# Reading an Acidic Surface: A Nanobody Against ModE

A protein surface rich in carboxylates is a demanding partner. Each charged group buried by a binder gives up some of its water, and new interactions must repay that cost. Such a site lies on the molybdenum transport protein ModE from Gammaproteobacteria, where glutamates and aspartates on strands and loops mingle with a few lysines and uncharged residues.

Target sequence: MKTTARNQFTGTIEAIQTGATNDEVIIDIGHGLEIVAGITQGSTRRLDLSVGQEVIALIKAPWIILAEDTDEYEFSTRNQFSTTVSAVKTGAVNSEIFVKTEEGIELVAIVTNESVENLDLKEGQKVKALFKAPHVILGVKKA

Starting nanobody: EVQLVESGGGVVQPGGSLRLSCVASRIRRSPYSGAWYRQTPGNQRDWLATIFVLGHLSYADSVKGRFTVSRDNAKNTVYLQMNSLRPEDTALYYCRDQNSDYWGQGTLVTVSS

Co-folded model of the target and the binder:
């Protein structure tokens, strides 16, 4: 599916953890990796989400934070991936940073050129990619 | 320091079985996502199987139906049961906490007649 979100994954719902007002939907995206989406209970019902259902997950590139991959902090985001920078595409103000997990899953982040300099982002560098569960948009195919 | 110790590797005939273990020797948040990989000389590590925090399982197509991953949270141990082994399964097998960048030392599995 074509969207302005630079990150799109096809996956299968493996679990839905119901909360008081929101649900966490756990999605197997293959290669032994998962993504967690935080959605309202109303959306879970309206989309008729169930375990075993195929979905797409969309994440906008500017919403991915790249952090130094150290053991100094634990982060609260439900989605955290240890990655290696595979490419840097420099723009006028911002840069596209392509990162890849050991399993071969690719993510694209958009960061400021200042951030590229401050983190010394370059091909081969290890970084942690972080994004929040509520920033993951789920789509289901209409029957 | 976090240490992962793989064990259970060895020499086995084609069609045989082995059970690998991965024990974390330091205290960790439990449960964790445990993953198995293998590597042959000159190649990158190939992902094989994952047991997720909530207990769901995922397998690479190359091992689906032959390998089973499981976890004993009380022992902080992840297992890989390998059945119907083939010569092409000969490799150094690694385990990993998939939510971090820690690797075990690996355990060698050799499948030959």
């Amino acid at each position: 599916m074509k969207t302005t979100a630079r990150n799109q994954f096809t996956g299968t719902i493996e679990a839905i953890q119901t909360g008081a007002t929101n649900d966490e939907v756990i999605i197997d995206i293959g290669h032994g990796l998962e993504i967690v989406a935080g959605i309202t209970q109303g959306s879970t019902r309206r989309l008729d989400l169930s375990v075993g259902q195929e979905v797409i997950a969309l994440i906008k590139a500017p919403w991915i934070i790249l952090a130094e991959d150290t053991d100094e902090y634990e982060f609260s985001t439900r989605n955290q991936f240890s990655t290696t920078v595979s490419a840097v595409k420099t723009g006028a103000v911002n840069s596209e940073i392509f990162v890849k997990t050991e399993e071969g899953i690719e993510l694209v982040a958009i960061v400021t050129n200042e951030s590229v300099e401050n983190l010394d982002l370059k091909e081969g560098q290890k970084v942690k990619a972080l994004f929040k569960a509520p920033h993951v948009i789920l789509g289901v195919k209409k029957a | 320091e976090v240490q992962l110790v793989e064990s259970g590797g060895g020499v086995v005939q084609p069609g045989g079985s082995l059970r690998l273990s991965c024990v974390a020797s330091r205290i960790r948040r439990s449960p964790y996502s445990g993953a198995w990989y293998r590597q042959t000389p000159g190649n990158q590590r190939d992902w094989l199987a994952t047991i997720f925090v909530l207990g769901h399982l995922s397998y690479a197509d190359s091992v689906k139906g032959r390998f089973t991953v499981s976890r004993d949270n009380a022992k902080n141990t992840v297992y890989l049961q390998m059945n119907s082994l083939r010569p092409e399964d000969t490799a150094l097998y690694y385990c990993r906490d998939q939510n971090s960048d820690y690797w075990g030392q690996g355990t060698l599995v050799t499948v030959s007649s």

Residues are numbered sequentially along each chain, not by an antibody scheme. All structures here are models, and every binding outcome is a prediction drawn from them rather than a measurement. Each variant is built on, and compared with, the best design so far, called the incumbent. Substitutions are always in the binder.

## 1. Q98D+Y102N

In CDR3, Q98 hydrogen-bonds to target E103 and the G32 backbone and rests against L33, while Y102 hydrogen-bonds to target D71. Predicted binding is sharply reduced, and the starting design stays. The model finds no reliable placement for the variant. An aspartate beside target E103 would plausibly be repelled, and asparagine may be too short to reach D71.

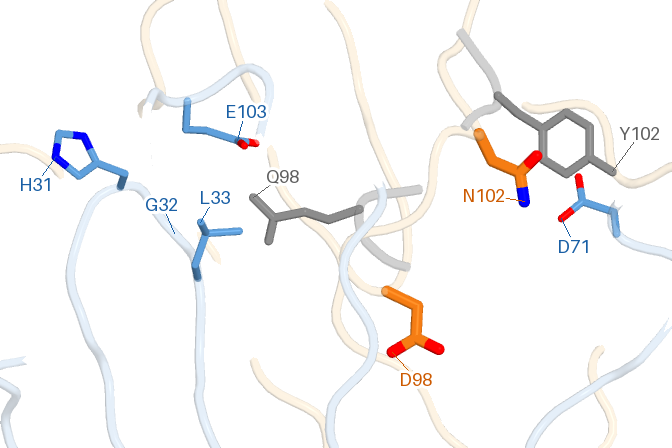
Q98D+Y102N near target H31, G32, L33, D71 and E103, with old side chains in gray, new ones in orange and target residues in blue. Dashes in these pictures mark polar contacts in a single prediction; the text follows the consensus of the predictions, so the two can differ.

## 2. P31A+S33N

Neither P31 nor S33, both in CDR1, makes a lasting contact with the target. Predicted binding is essentially unchanged, and the pair is not kept. The new residues also stay clear of the target, which may explain the indifference, although binder L54 loses its packing against target Q17.

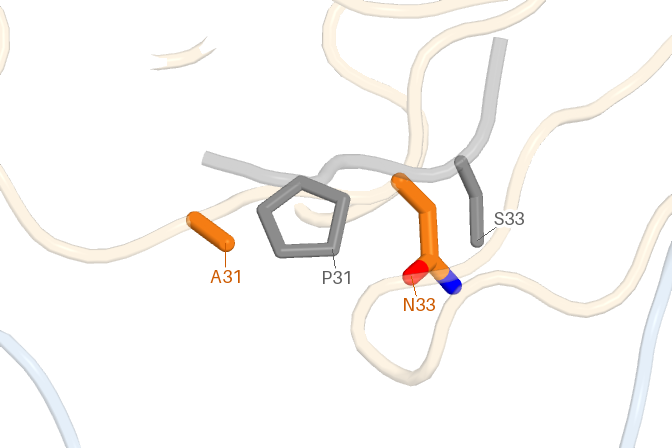
P31A+S33N, with no target residue close enough to be drawn.

## 3. F52N+N99W

F52 in CDR2 lies against target E14, G32, L33 and E34, and N99 in CDR3 only grazes target K128. The variant is a far poorer predicted binder and is discarded. With no dependable complex to inspect, the cause is uncertain: asparagine may leave the space at 52 unfilled, or tryptophan may crowd position 99.

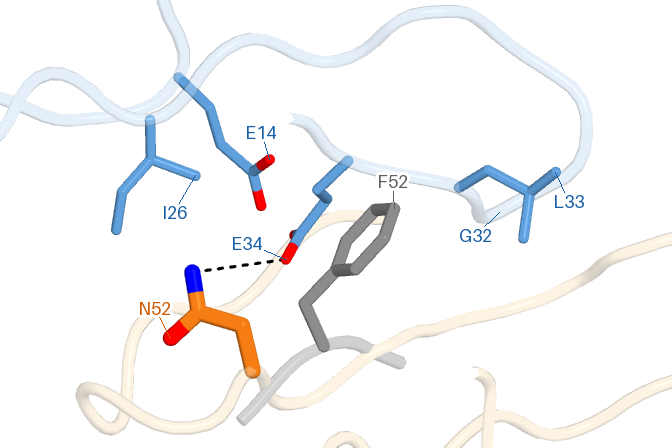
F52N beside target E14, I26, G32, L33 and E34.

## 4. F52R+N99I

The same positions change, with F52 again starting against target E14 and G32 to E34, and N99 at the edge of K128. The modelled interaction gets stronger, and this variant becomes the incumbent.

R52 forms salt bridges with target E14, D28 and E34 and hydrogen-bonds to the backbone of G32 and L33, whereas I99 merely brushes target S82. Nearby, binder T50 and Q98 lose their bonds to the target G32 backbone, and W47 and Q98 gain bonds to that of H31. Arginine probably matters more than isoleucine, since it brings positive charge and hydrogen-bond donors among carboxylates that a phenyl ring could only cover. Neither substitution is tested alone, however.

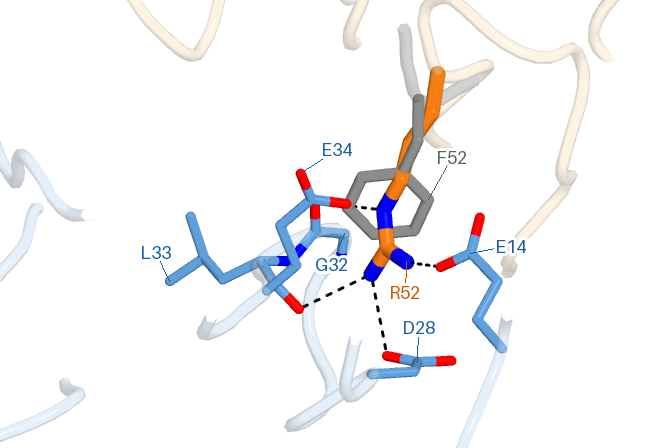
F52R among target E14, D28, G32, L33 and E34.

## 5. R29A+R52Y+D101Q

R29 in CDR1 lightly touches target E74, R52 engages the acidic cluster, and D101 in CDR3 sits against target S82, near the like-charged D69. The predicted effect is strongly negative, so the incumbent stands. No credible binding geometry emerges. Losing the salt bridges of R52 is a likely cause, though the other substitutions may contribute.

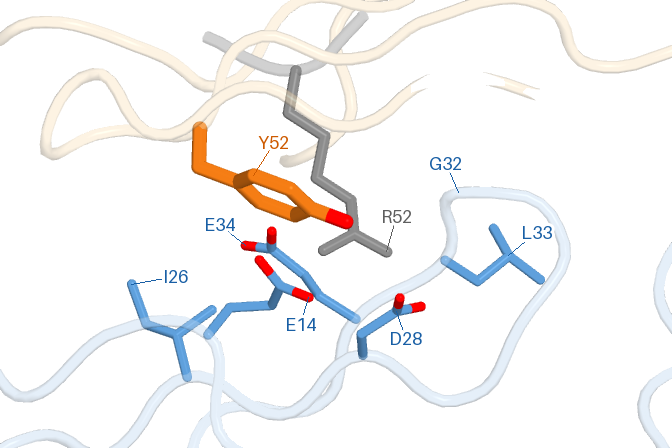
R52Y with target E14, I26, D28, G32, L33 and E34.

## 6. H56R+Q98Y

H56 in CDR2 packs against target E14, while Q98 now links the target H31 backbone and E103 and still touches L33. The modelled interaction becomes much weaker, and the variant, which has no settled pose, is dropped. Tyrosine may be too bulky for the niche that glutamine occupies. Evidently an extra arginine near a glutamate does not guarantee a predicted gain.

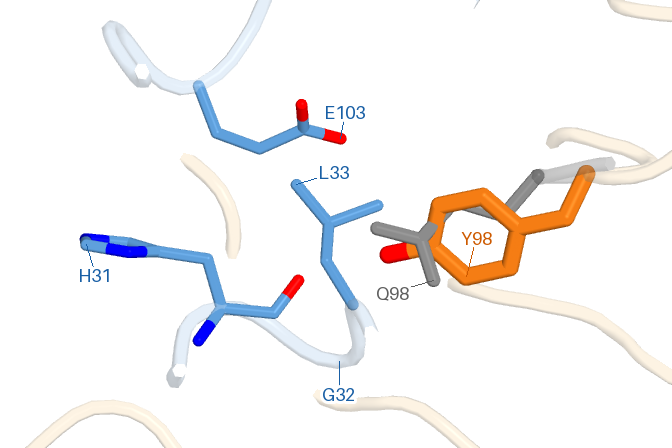
Q98Y, laid onto the incumbent's pose, beside target H31, G32, L33 and E103.

## 7. L54H+S100R

L54 in CDR2 makes only glancing contact with target Q17, and S100 in CDR3 has no steady partner. This variant is a better predicted binder and takes over as incumbent. H54 packs against target E14 and hydrogen-bonds to it, as leucine cannot, while R100 lies loosely near target E74, S82 and K128. The new hydrogen bond and the added positive charge could both help.

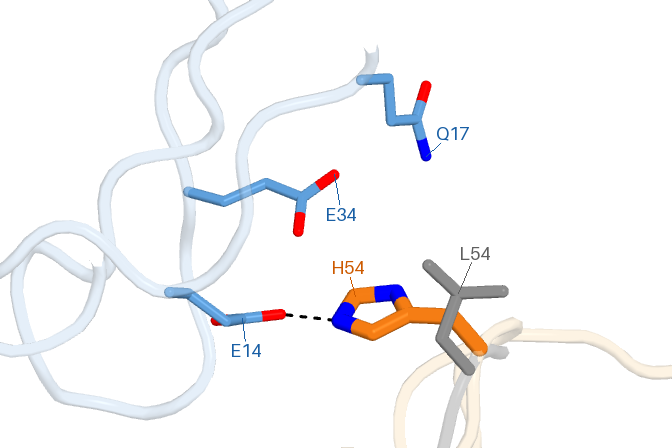
L54H near target E14, Q17 and E34.

## 8. H54Y+I99T

H54 is bonded to target E14, and I99 skims target S82 and K128. Predicted binding is reduced, and both substitutions are rejected. Neither Y54 nor T99 keeps a steady contact. The compact imidazole seems to suit the glutamate better than a longer phenol does, though threonine may share responsibility.

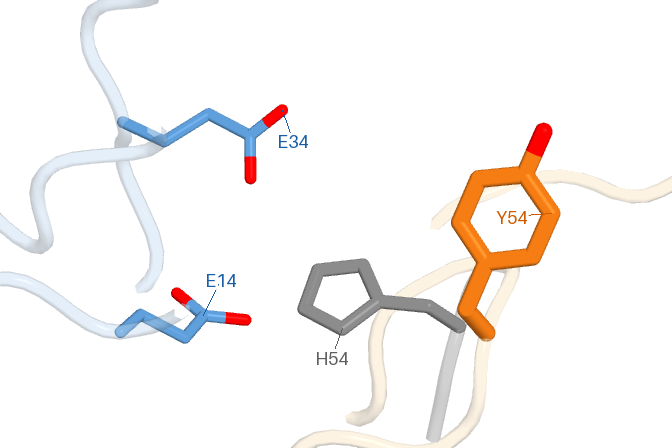
H54Y with target E14 and E34.

## 9. R28N+R96Y+Q98D

In the incumbent, R28 in CDR1 pairs with target E74, R96 in CDR3 pairs with target E103, and Q98 bonds to E103 and the H31 backbone. The predicted effect is heavily negative, leaving the incumbent in place. The model cannot position the variant with confidence. Removing two positive charges and adding a negative one probably works against so acidic a surface, especially at E103.

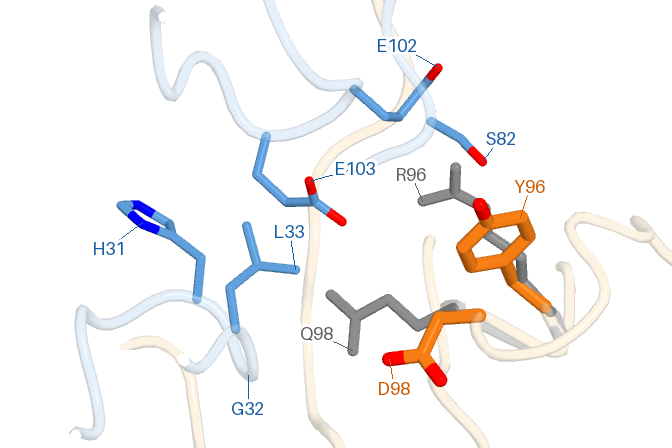
R96Y+Q98D, laid onto the incumbent's pose, near target H31, G32, L33, S82, E102 and E103.

## 10. S33N+V53S+S58A

S33 in CDR1 and V53 in CDR2 have no persistent target contacts, and S58 in CDR2 just reaches target G32. Predicted binding is improved, and all three substitutions pass into the new incumbent.

The new side chains touch the target no more than the old ones, so direct contacts do not explain the gain. Binder H54 does acquire a hydrogen bond to target E34, which suggests a small adjustment of CDR2. S33N also appears in variant 2 with no net effect, but its own contribution remains unknown.

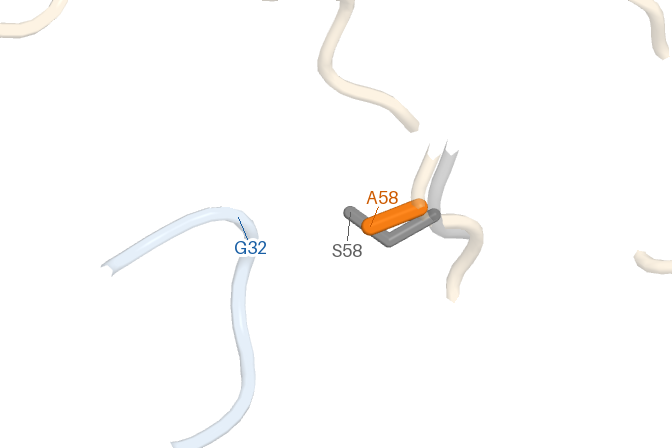
S58A next to target G32.

## 11. T50S+D101E

T50 in CDR2 rests on target G32. D101, though close to target D69, now forms a salt bridge with K126 as well as touching S82. Despite the conservative chemistry, the modelled interaction gets far weaker, and the incumbent is retained.

S50 scarcely reaches target G32. E101 keeps the K126 bridge and hydrogen-bonds to S82. Binder R52 gains bridges to target E14 and D28, but H54, H56 and the I99 backbone lose hydrogen bonds to target E34, E14 and S82, respectively. A missing methyl group and a longer acid may together shift how the loops sit.

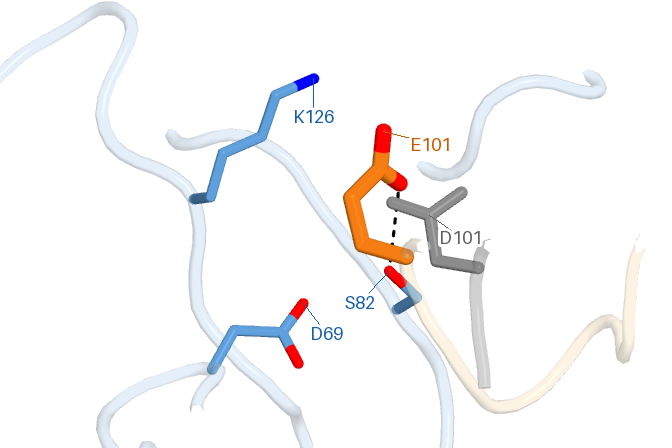
D101E beside target D69, S82 and K126.

## 12. R100K+D101Y

R100 now makes a salt bridge with target E74, and D101 makes one with target K126. Predicted binding falls steeply, and the variant is set aside. K100 preserves the E74 pairing, while Y101 lies along target Q80, F81 and S82 and bonds to the Q80 backbone. The K126 bridge is gone, as are contacts from binder R45, W47 and H54 to target E102, E103 and E34. The ring apparently gains local packing at the expense of the wider fit.

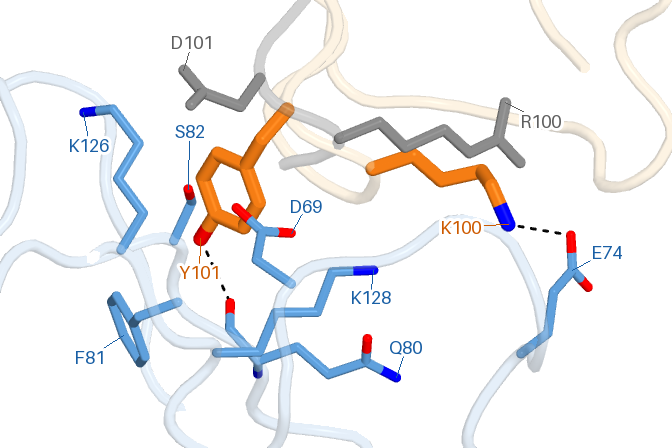
R100K+D101Y among target D69, E74, Q80, F81, S82, K126 and K128.

## 13. I99L+R100I+D101A

The I99 backbone hydrogen-bonds to target S82 and K128, while R100 and D101 pair with target E74 and K126. The result is a much poorer predicted binder, which is not carried forward. No trustworthy pose is found. An entirely nonpolar run of side chains can form neither salt bridge, which probably leaves CDR3 poorly anchored.

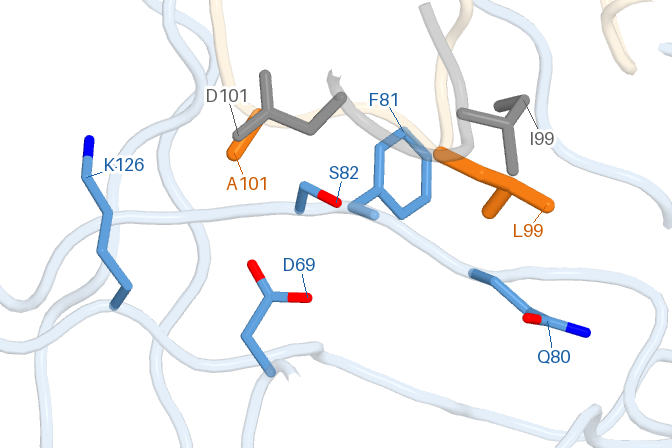
I99L+D101A near target D69, Q80, F81, S82 and K126.

## 14. D101E+Y102V

D101 bridges to target K126, and Y102 both packs against and hydrogen-bonds to target D71. The predicted effect is negative and large, and the incumbent holds. E101 keeps only its packing on target S82, and V102 has no steady partner. As in variant 12, binder R45, W47 and H54 lose contacts, although R52 gains some with target E14 and D28. Losing both the K126 and D71 attachments may loosen this edge of the interface.

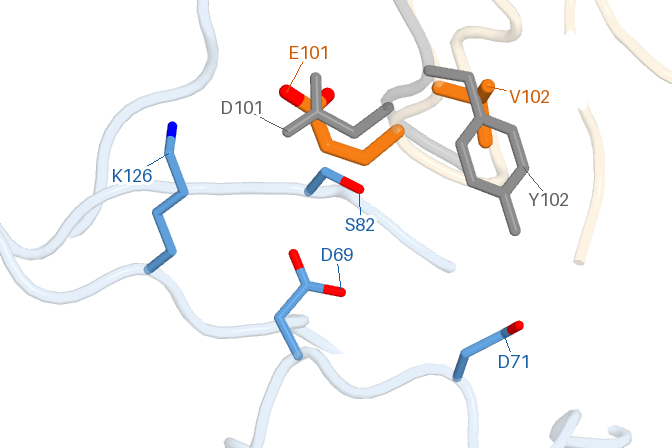
D101E+Y102V with target D69, D71, S82 and K126.

## 15. Q98L+I99K

Q98 bonds to target H31 and E103, and I99 meets target S82 and K128 through its backbone. The modelled interaction weakens greatly, so neither substitution is kept. L98 barely reaches target G32, K99 only brushes target Q80 and K128, and binder D101 loses its bridge to K126. Leucine cannot replace the hydrogen bonds of an amide, and lysine may be unwelcome beside the target's own K128.

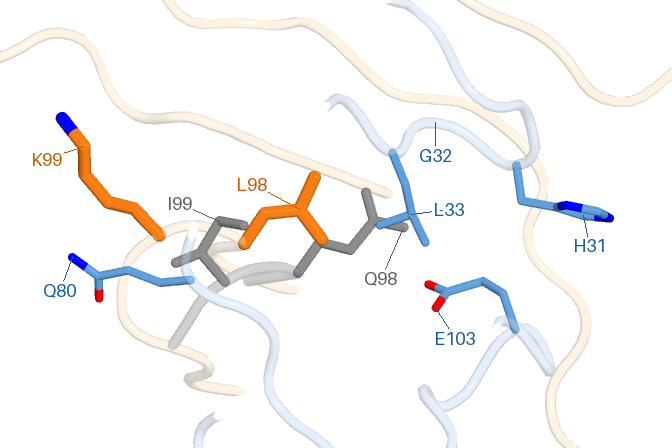
Q98L+I99K beside target H31, G32, L33, Q80 and E103.

## 16. R100L+D101S

R100 and D101 again start from their salt bridges to target E74 and K126. Predicted binding is greatly reduced, and the incumbent remains. L100 only skims target S82 and K128. S101 hydrogen-bonds to target D69, replacing a like-charge approach, but both bridges vanish, along with bonds from binder Q98 and I99 to target H31 and S82. Relieving one repulsion seems not to repay these losses.

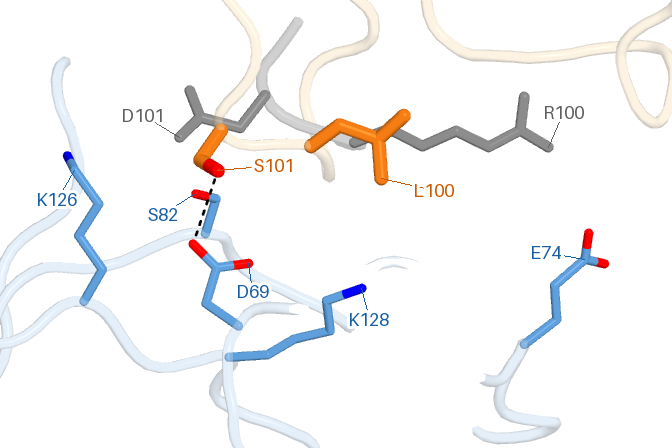
R100L+D101S near target D69, E74, S82, K126 and K128.

## What the target wants

The best design is variant 10, which carries S33N+F52R+V53S+L54H+S58A+N99I+S100R. It is a far better predicted binder than the starting nanobody, and its interface is modelled with confidence.

Final sequence: EVQLVESGGGVVQPGGSLRLSCVASRIRRSPYNGAWYRQTPGNQRDWLATIRSHGHLAYADSVKGRFTVSRDNAKNTVYLQMNSLRPEDTALYYCRDQIRDYWGQGTLVTVSS

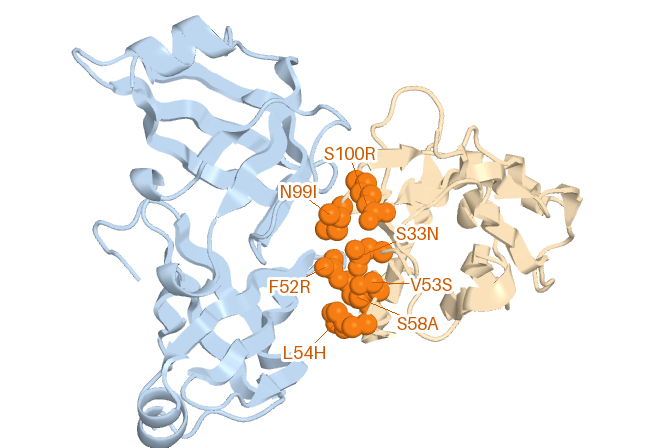
The final complex, with the target in pale blue, the binder in pale orange and side chains that differ from the start as orange spheres.

The predictions favor cations and hydrogen-bond donors placed directly against the target's carboxylates. In CDR2, that means arginine at 52, which in the final model pairs with target E34 and bonds to the G32 backbone, and histidines at 54 and 56 facing E34 and E14. Binder R29 and R100 meet target E74. The target's E102 and E103 are held by binder R96 and the framework residues Y37, R45, W47 and W103, while W47 and T50 cover target G32.

In CDR3, the predictions favor glutamine at 98 to link target H31 and E103, isoleucine at 99 with its backbone bonded to target S82 and K128, a short acid at 101 for target K126, and tyrosine at 102 for target D71. Every variant that alters 98 or 101 fares far worse in the models, although always with other substitutions present, so individual blame is an inference.

The models argue against placing an acid beside target E103, exchanging salt-bridging residues for nonpolar ones, and putting bulky rings into these polar niches. Even conservative substitutions deserve caution, because a new local contact can come with losses across the rest of the interface.